# Side-chain swaps in a nanobody against a ClpX-type ZB domain-containing protein

The target is a bacterial ClpX-type ZB domain-containing protein.

Target sequence: MNKEKNLEVIESLQKTVEQMKIDDIEESPESAYESFQCQCCGEEKFLAGSVTYNEHLLCNECVLTAEISFALDKIKNIDELIASMEDKRFDNVYNSIFEQDDNANN

Starting nanobody, numbered sequentially like the target: QVQLQESGGGLVQPGGSLRLSCAASGFTFSPPVMSWVRQAPGEGREWVSSISPSSRRIIYADSVKGRFTIARDNVKNTLYLLMDSLKSDDTAVYYCARNGFSGGVLSWGQGTQVTVSS

Co-folded model of the target and the binder:
Amino acid sequence: MNKEKNLEVIESLQKTVEQMKIDDIEESPESAYESFQCQCCGEEKFLAGSVTYNEHLLCNECVLTAEISFALDKIKNIDELIASMEDKRFDNVYNSIFEQDDNANN
Amino acid sequence: QVQLQESGGGLVQPGGSLRLSCAASGFTFSPPVMSWVRQAPGEGREWVSSISPSSRRIIYADSVKGRFTIARDNVKNTLYLLMDSLKSDDTAVYYCARNGFSGGVLSWGQGTQVTVSS
């Protein structure tokens, strides 16, 4: 796929995945402010637009990342994306441990 | 309900070895970073080691590096700490910890006592 076609695919997925979030909020308004821990990025996220891939619940932002990655052949399965995000989770723990003295604005 | 149950502690001579285990239930074990933390009498909690979900990333406190080995078995939902070359300074209650996605600890075990004494 050339760069122009990739941009068209990305734009289409952005609209689709955003519409999923809007639809969830319309059906269940509390999903706009109920939170969970995303199993892909490791961050606290809202339920609206979340999707389960292979028993992993992903937030709306990670759903978009996953769908773009699939469409551009960057990953073959969701486990590849989750493994690459594992470094982010570990870095968060590292920062909690080794930056606590430097990061203590107490 | 989340449960972390440590075992394998005990009394050991300096230079000895112990293997700690932590059985986990009530959550999906494979996504979290898991950690060991210890607390000596009258002191604050001291982080010991952390291991990533796939075990690709492992980190140790300088005080235990080269002597302790962390491992996990995601099929058995179990976290391990292999302790070699134990010193009196290693005397503490050892806790298994489940790290949240933001890096903090979401849950702790009850702890297992390790005592290193001649």

All structures and binding effects described here are computed predictions, not experimental measurements.

## Variant 1

The starting nanobody, the initial reference, receives proline 31 to isoleucine in CDR1, where the proline's backbone hydrogen-bonds to target Arg89. In silico, this swap should raise affinity, and the variant becomes the reference. Ile31 keeps the bond and packs against target Gln37 and Gln39, suggesting that its branched side chain covers surface that proline leaves unused.

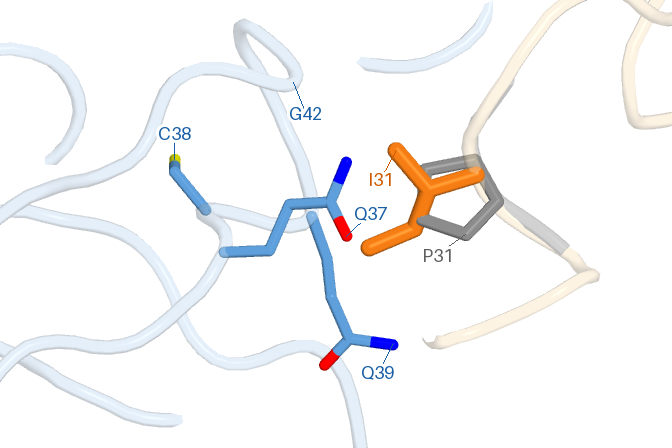
Proline 31 (gray, overlaid on the new pose) to isoleucine (orange), with target Gln37, Cys38, Gln39 and Gly42 (blue). The close-ups each come from a single predicted structure, whose polar contacts are dashed; a bond that most other predictions lack is treated as absent in the text.

## Variant 2

Arginine 57 to glutamine replaces a CDR2 residue that forms salt bridges with target Asp87 and Asp91 and rests on Phe90. The swap makes predicted binding no different, so the reference stays. Gln57 retains only the Phe90 contact, while binder Phe101 gains contacts with target Glu43 and Met85, which may offset the lost charge pairing.

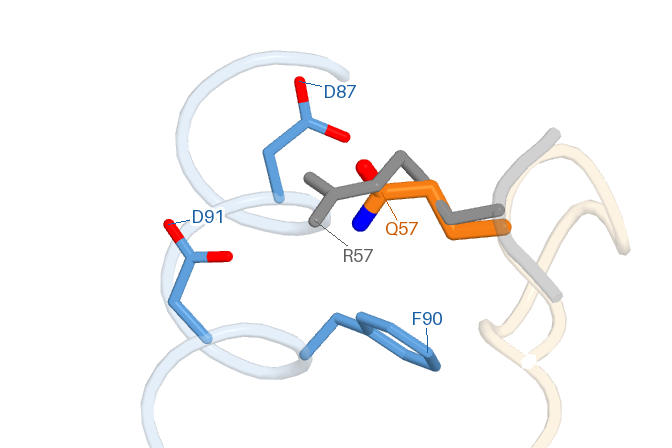
Arginine 57 to glutamine, with target Asp87, Phe90 and Asp91.

## Variant 3

Serine 50 to tyrosine in CDR2 accompanies serine 102 to glutamine in CDR3. The first serine grazes target Phe90, Val93 and Ile97, and the second Asn92 and Ser96. The predicted direction for binding is downward, and both swaps are dropped. Tyr50 packs against target Phe90, Val93, Tyr94 and Ile97, while Gln102 remains peripheral. The added packing does not explain the decline, and neither swap is tested alone.

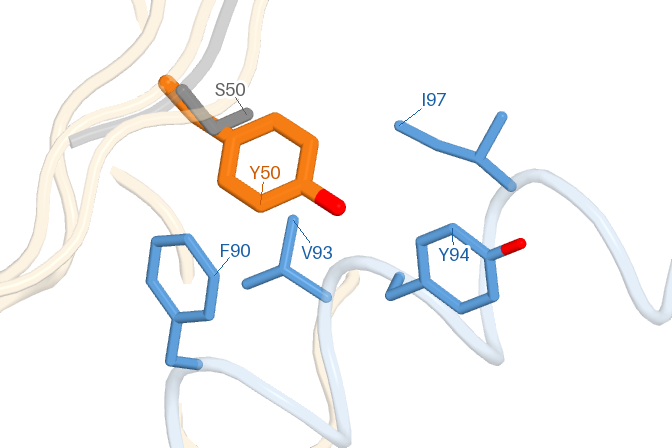
Serine 50 to tyrosine, with target Phe90, Val93, Tyr94 and Ile97.

## Variant 4

Arginine 57 to tryptophan is paired with glycine 103 to glutamate in CDR3. The arginine bridges to target Asp87 and Asp91, and the glycine's backbone bonds to Ser96. Engineered into the reference, the pair loosens modelled binding and is set aside.

Trp57 contacts target Glu86, Arg89, Phe90 and Val93, and Glu103 forms a salt bridge with Arg89. The original polar links disappear, and binder Val33 and Ser52 lose their packing on target Phe90, so the new contacts may come at the expense of better ones.

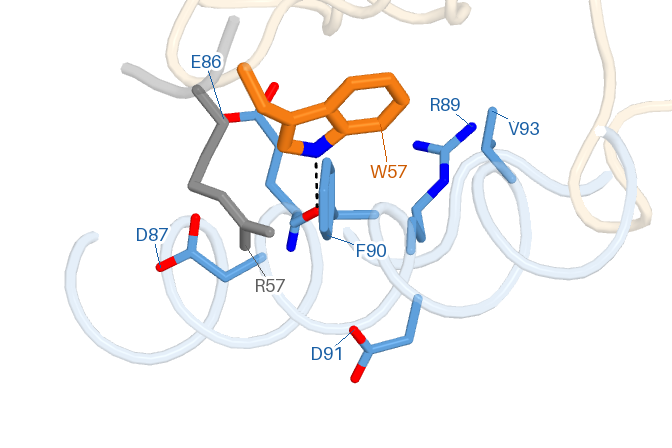
Arginine 57 to tryptophan, with target Glu86, Asp87, Arg89, Phe90, Asp91 and Val93.

## Variant 5

Serine 52 to phenylalanine alters a CDR2 residue lying against target Phe90. In silico, the swap should lower affinity sharply, and it is discarded. The variant cannot be placed reliably on the target; plausibly, a site that fits serine has no room for an aromatic ring.

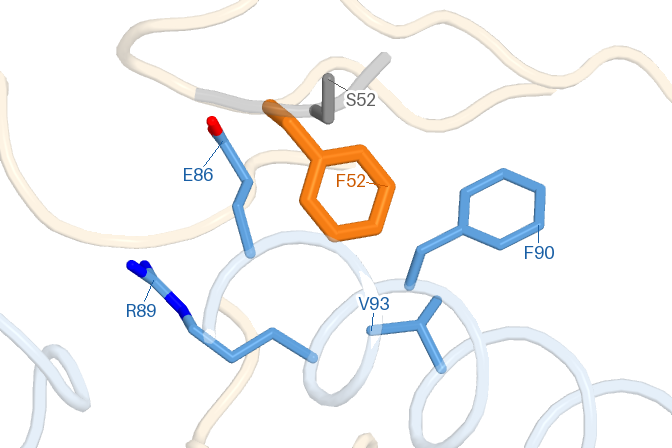
Serine 52 to phenylalanine, with target Glu86, Arg89, Phe90 and Val93.

## Variant 6

Proline 53 to lysine in CDR2 comes with serine 102 to tryptophan. The proline rests on target Glu86, and the serine brushes Asn92 and Ser96. Together they make no appreciable difference to predicted binding, and neither is kept. Lys53 adds a backbone hydrogen bond to target Glu86, Trp102 hardly engages, and binder Ile31 loses its bond to target Arg89. Gains and losses may cancel.

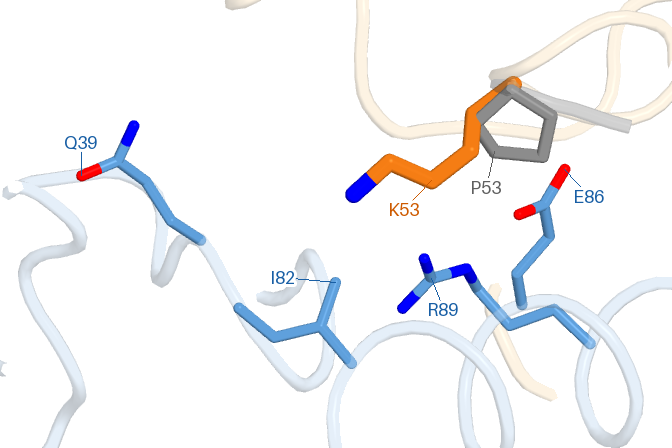
Proline 53 to lysine, with target Gln39, Ile82, Glu86 and Arg89.

## Variant 7

CDR3 receives phenylalanine 101 to isoleucine and glycine 103 to leucine. Phe101 lies against target Cys41, Glu43, Lys88 and Arg89, and the backbones of the two binder residues bond to target Asn92 and Ser96, respectively. Predicted binding moves steeply downward, leaving the reference unchanged. No dependable bound structure emerges, so the loss cannot be traced to a contact or to either swap.

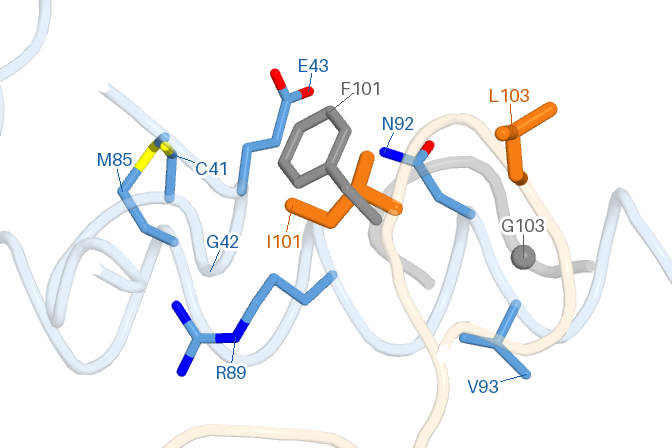
Phenylalanine 101 to isoleucine and glycine 103 to leucine, with target residues including Cys41, Glu43, Arg89 and Asn92.

## Variant 8

Isoleucine 59 to leucine reshapes a CDR2 side chain that touches target Phe90 and Tyr94. Built into the reference, it preserves computed binding and is not adopted. Leu59 meets the same rings, and binder Ser50 gains packing on target Phe90. This aromatic patch appears to accept either aliphatic shape.

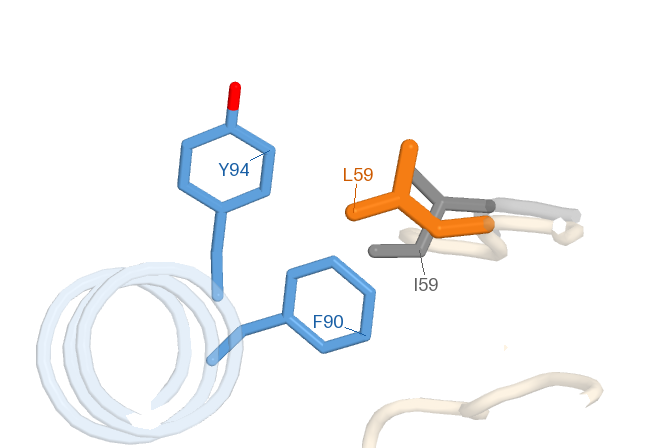
Isoleucine 59 to leucine, with target Phe90 and Tyr94.

## Variant 9

Phenylalanine 101 to threonine replaces the ring that contacts target Cys41, Glu43, Lys88 and Arg89. In silico, the swap should raise affinity substantially, and this variant becomes the reference.

Thr101 packs against target Gly42, Glu43 and Arg89, keeps the backbone bond to Asn92 and adds a hydrogen bond to Glu43. A small hydroxyl-bearing side chain probably suits these charged surroundings better than a nonpolar ring, enough to outweigh the lost bond between binder Gly103 and target Ser96.

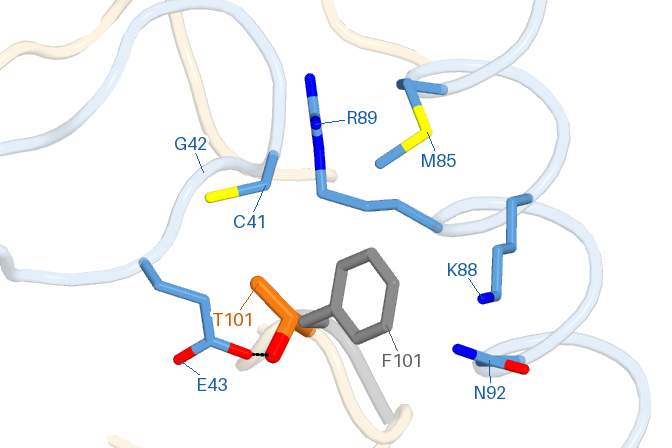
Phenylalanine 101 to threonine, with target residues including Gly42, Glu43, Arg89 and Asn92.

## Variant 10

Serine 35 to arginine lengthens a CDR1 residue that only just reaches target Val93. The swap makes predicted binding weaker and is not retained. Arg35 packs against target Ile97, and binder Gly103 regains its bond to target Ser96. Placing a charge beside hydrophobic residues may cost more than these contacts return.

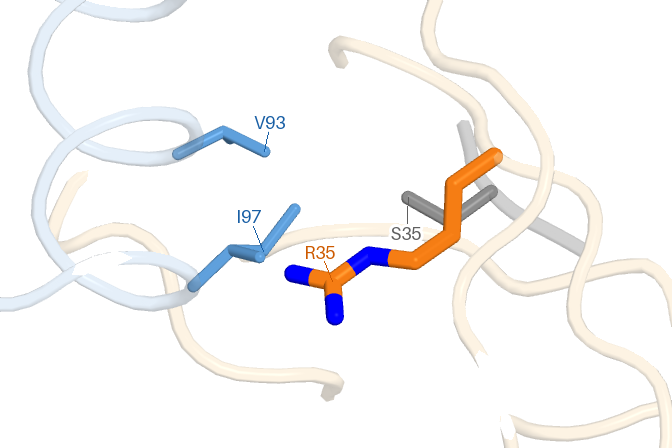
Serine 35 to arginine, with target Val93 and Ile97.

## Variant 11

Isoleucine 31 to valine shortens a side chain that now touches target Gln37, Gln39 and Gly42. Predicted binding shifts in neither direction, and isoleucine stays. Val31 keeps the backbone bond to target Arg89 but gives up Gln37, which binder Thr28 picks up, perhaps in compensation.

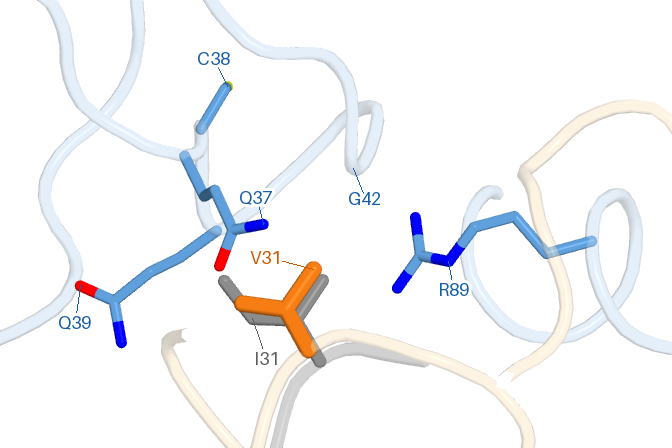
Isoleucine 31 to valine, with target Gln37, Cys38, Gln39, Gly42 and Arg89.

## Variant 12

Proline 32 to aspartate in CDR1 is combined with proline 53 to glycine. Pro32 has no persistent partner, whereas Pro53 leans on target Glu86. Engineered into the reference, the pair tightens predicted binding, and both swaps are carried forward.

Asp32 hydrogen-bonds to target Gln37, and the Gly53 backbone to target Glu86. Binder Ser52 also settles against that glutamate, while Ile31 loses contact with target Gly42. Replacing rigid prolines may let the loops reach polar partners, although neither swap can be credited alone.

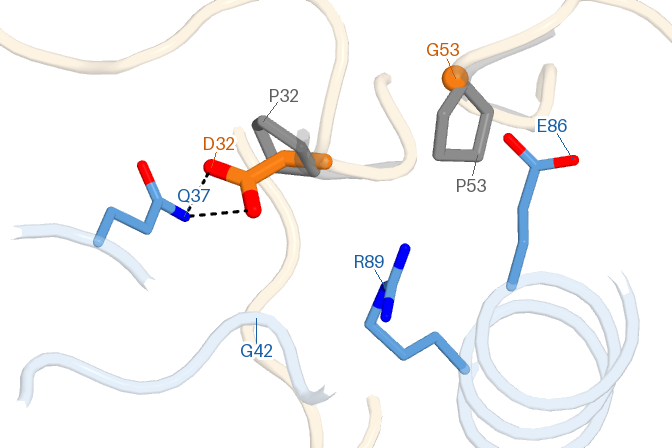
Proline 53 to glycine and proline 32 to aspartate, with target Gln37, Gly42, Glu86 and Arg89.

## Variant 13

Serine 35 to arginine is applied to the updated reference, where the serine still grazes target Val93. In silico, it should lower affinity severely, and it is rejected. Arg35 merely skims target Val93, Ser96 and Ile97, and binder Arg56 loses its packing on target Ala83. A bulky charge without a partner again seems poorly suited here.

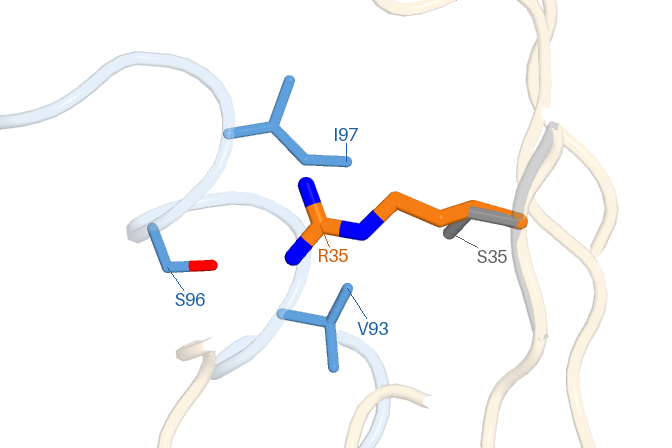
Serine 35 to arginine, with the old binder overlaid on the new pose, beside target Val93, Ser96 and Ile97.

## Variant 14

Serine 54 to threonine modifies a CDR2 residue whose backbone and side chain both hydrogen-bond to target Glu86. The swap makes modelled binding no different, so serine stays. Thr54 keeps both bonds and adds packing, and binder Ser52 gains a bond to the same glutamate. The hydroxyl common to both residues probably matters more than the extra methyl.

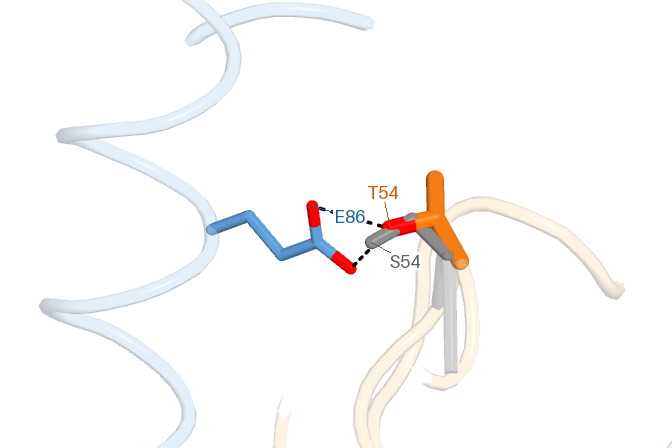
Serine 54 to threonine, with target Glu86.

## Variant 15

Glycine 104 to serine changes a CDR3 residue in marginal contact with target Ser96. Expected binding moves neither up nor down, and the reference stands. Ser104 has no lasting contact with the target, consistent with a position at the edge of the interface.

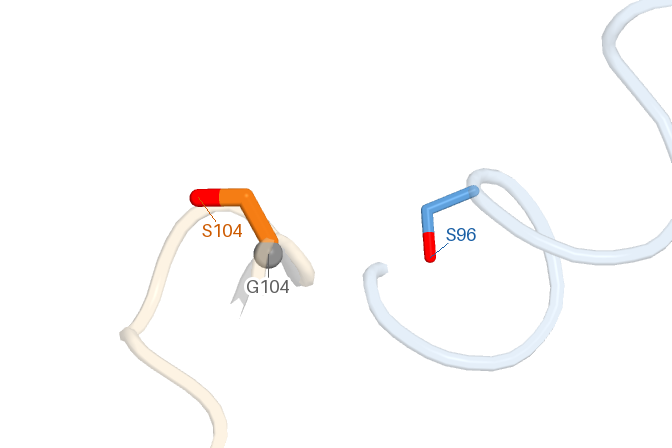
Glycine 104 to serine, with target Ser96.

## Variant 16

Isoleucine 51 to leucine involves a CDR2 residue that lightly brushes target Phe90. Introduced into the reference, it preserves predicted binding and is not taken forward. Leu51 is equally peripheral, which likely explains why the conservative exchange matters little.

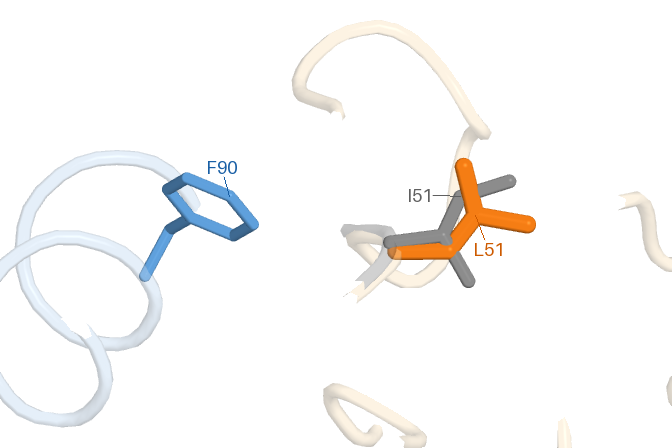
Isoleucine 51 to leucine, with target Phe90.

## Variant 17

Threonine 101 to glycine removes the side chain that meets target Gly42, Glu43 and Arg89 and hydrogen-bonds to Glu43. In silico, the swap should lower affinity, so threonine remains. Gly101 retains only the backbone bond to target Asn92. Threonine's advantage over phenylalanine therefore seems to involve its own contacts as well as its smaller size.

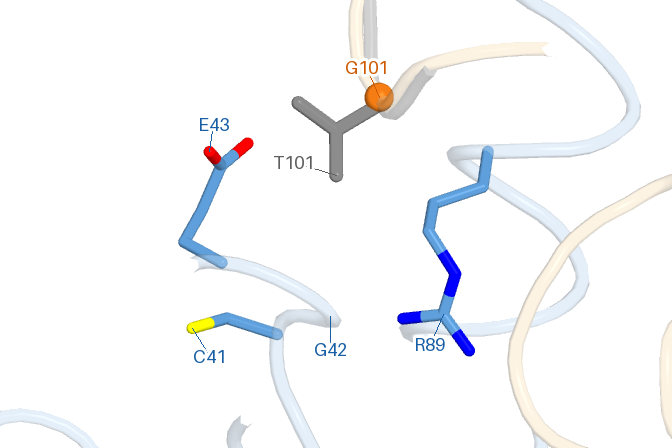
Threonine 101 to glycine, with target Cys41, Gly42, Glu43 and Arg89.

## Variant 18

Valine 33 to methionine in CDR1 joins arginine 56 to asparagine in CDR2. The valine sits against target Arg89, Phe90 and Val93; the arginine bonds to the backbone of target Ala83 and forms salt bridges with Glu86 and Asp87. The pair makes predicted binding much weaker and is dropped.

Met33 keeps valine's partners, but Asn56 scarcely reaches target Glu86, and binder Ile31 loses its bond to target Arg89. The missing salt bridges are a plausible cause, though methionine's bulk may also contribute.

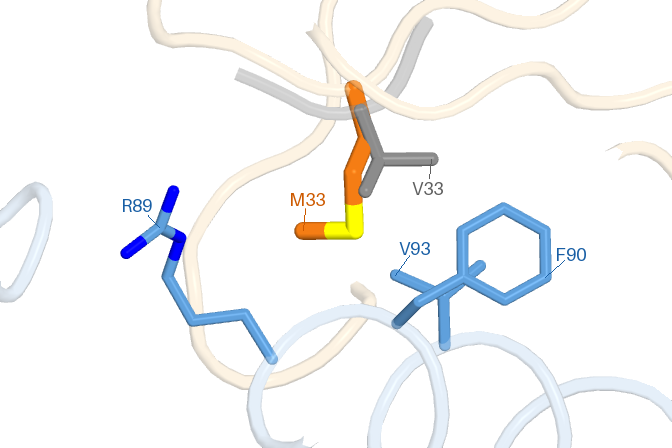
Valine 33 to methionine, with target Arg89, Phe90 and Val93.

## Variant 19

Isoleucine 31 to valine is now made beside binder Asp32. Here the isoleucine contacts target Gln37 and Gln39, and its backbone bonds to Arg89. Predicted binding shows no clear shift, and the reference is kept. Val31 maintains all these contacts, so the shorter branched side chain appears sufficient.

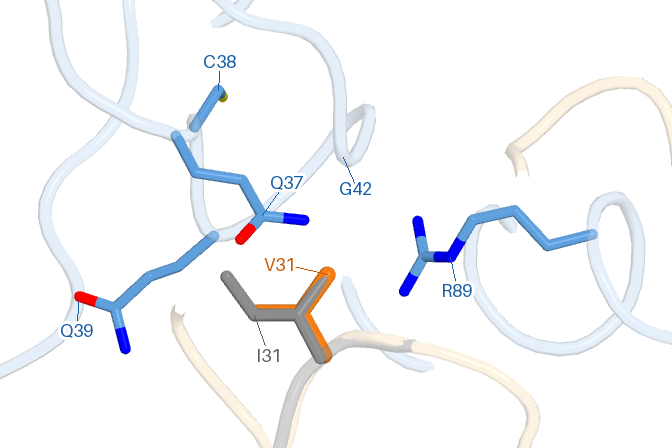
Isoleucine 31 to valine, with target Gln37, Cys38, Gln39, Gly42 and Arg89.

## Final design and target preferences

Variant 12 is the best overall, combining proline 31 to isoleucine, proline 32 to aspartate, proline 53 to glycine and phenylalanine 101 to threonine. Its interface is modelled with confidence, and its predicted binding is far stronger than that of the starting nanobody.

Final sequence: QVQLQESGGGLVQPGGSLRLSCAASGFTFSIDVMSWVRQAPGEGREWVSSISGSSRRIIYADSVKGRFTIARDNVKNTLYLLMDSLKSDDTAVYYCARNGTSGGVLSWGQGTQVTVSS

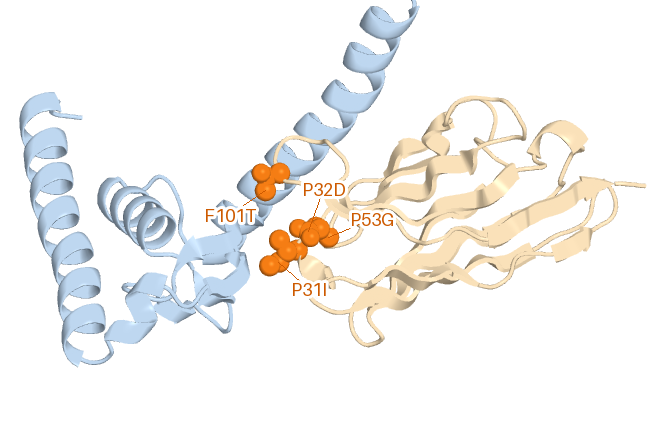
The final complex, with the target pale blue, the binder pale orange and side chains that differ from the start as orange spheres.

The predictions favor a small polar side chain at binder position 101, where threonine bonds to target Glu43, and isoleucine or valine at 31, against target Gln39. They also favor binder Asp32 and Gly53 together, bonding to target Gln37 and Glu86. Binder position 54 suits serine or threonine, and Arg56 complements target Glu86 and Asp87, whereas position 57 tolerates glutamine in place of arginine. Hydrophobic binder residues Val33, framework Trp47 and Ile59 (or leucine) cover the helical patch of target Phe90, Val93, Tyr94, Ile97 and Phe98.

The predictions disfavor arginine at binder position 35, phenylalanine at 52 and glycine at 101. Paired swaps that enlarge binder Ser50 or Gly103, or replace Val33 and Arg56 together, also fare poorly. Across these variants, matching the local size and polarity of the target appears to count for more than adding contacts.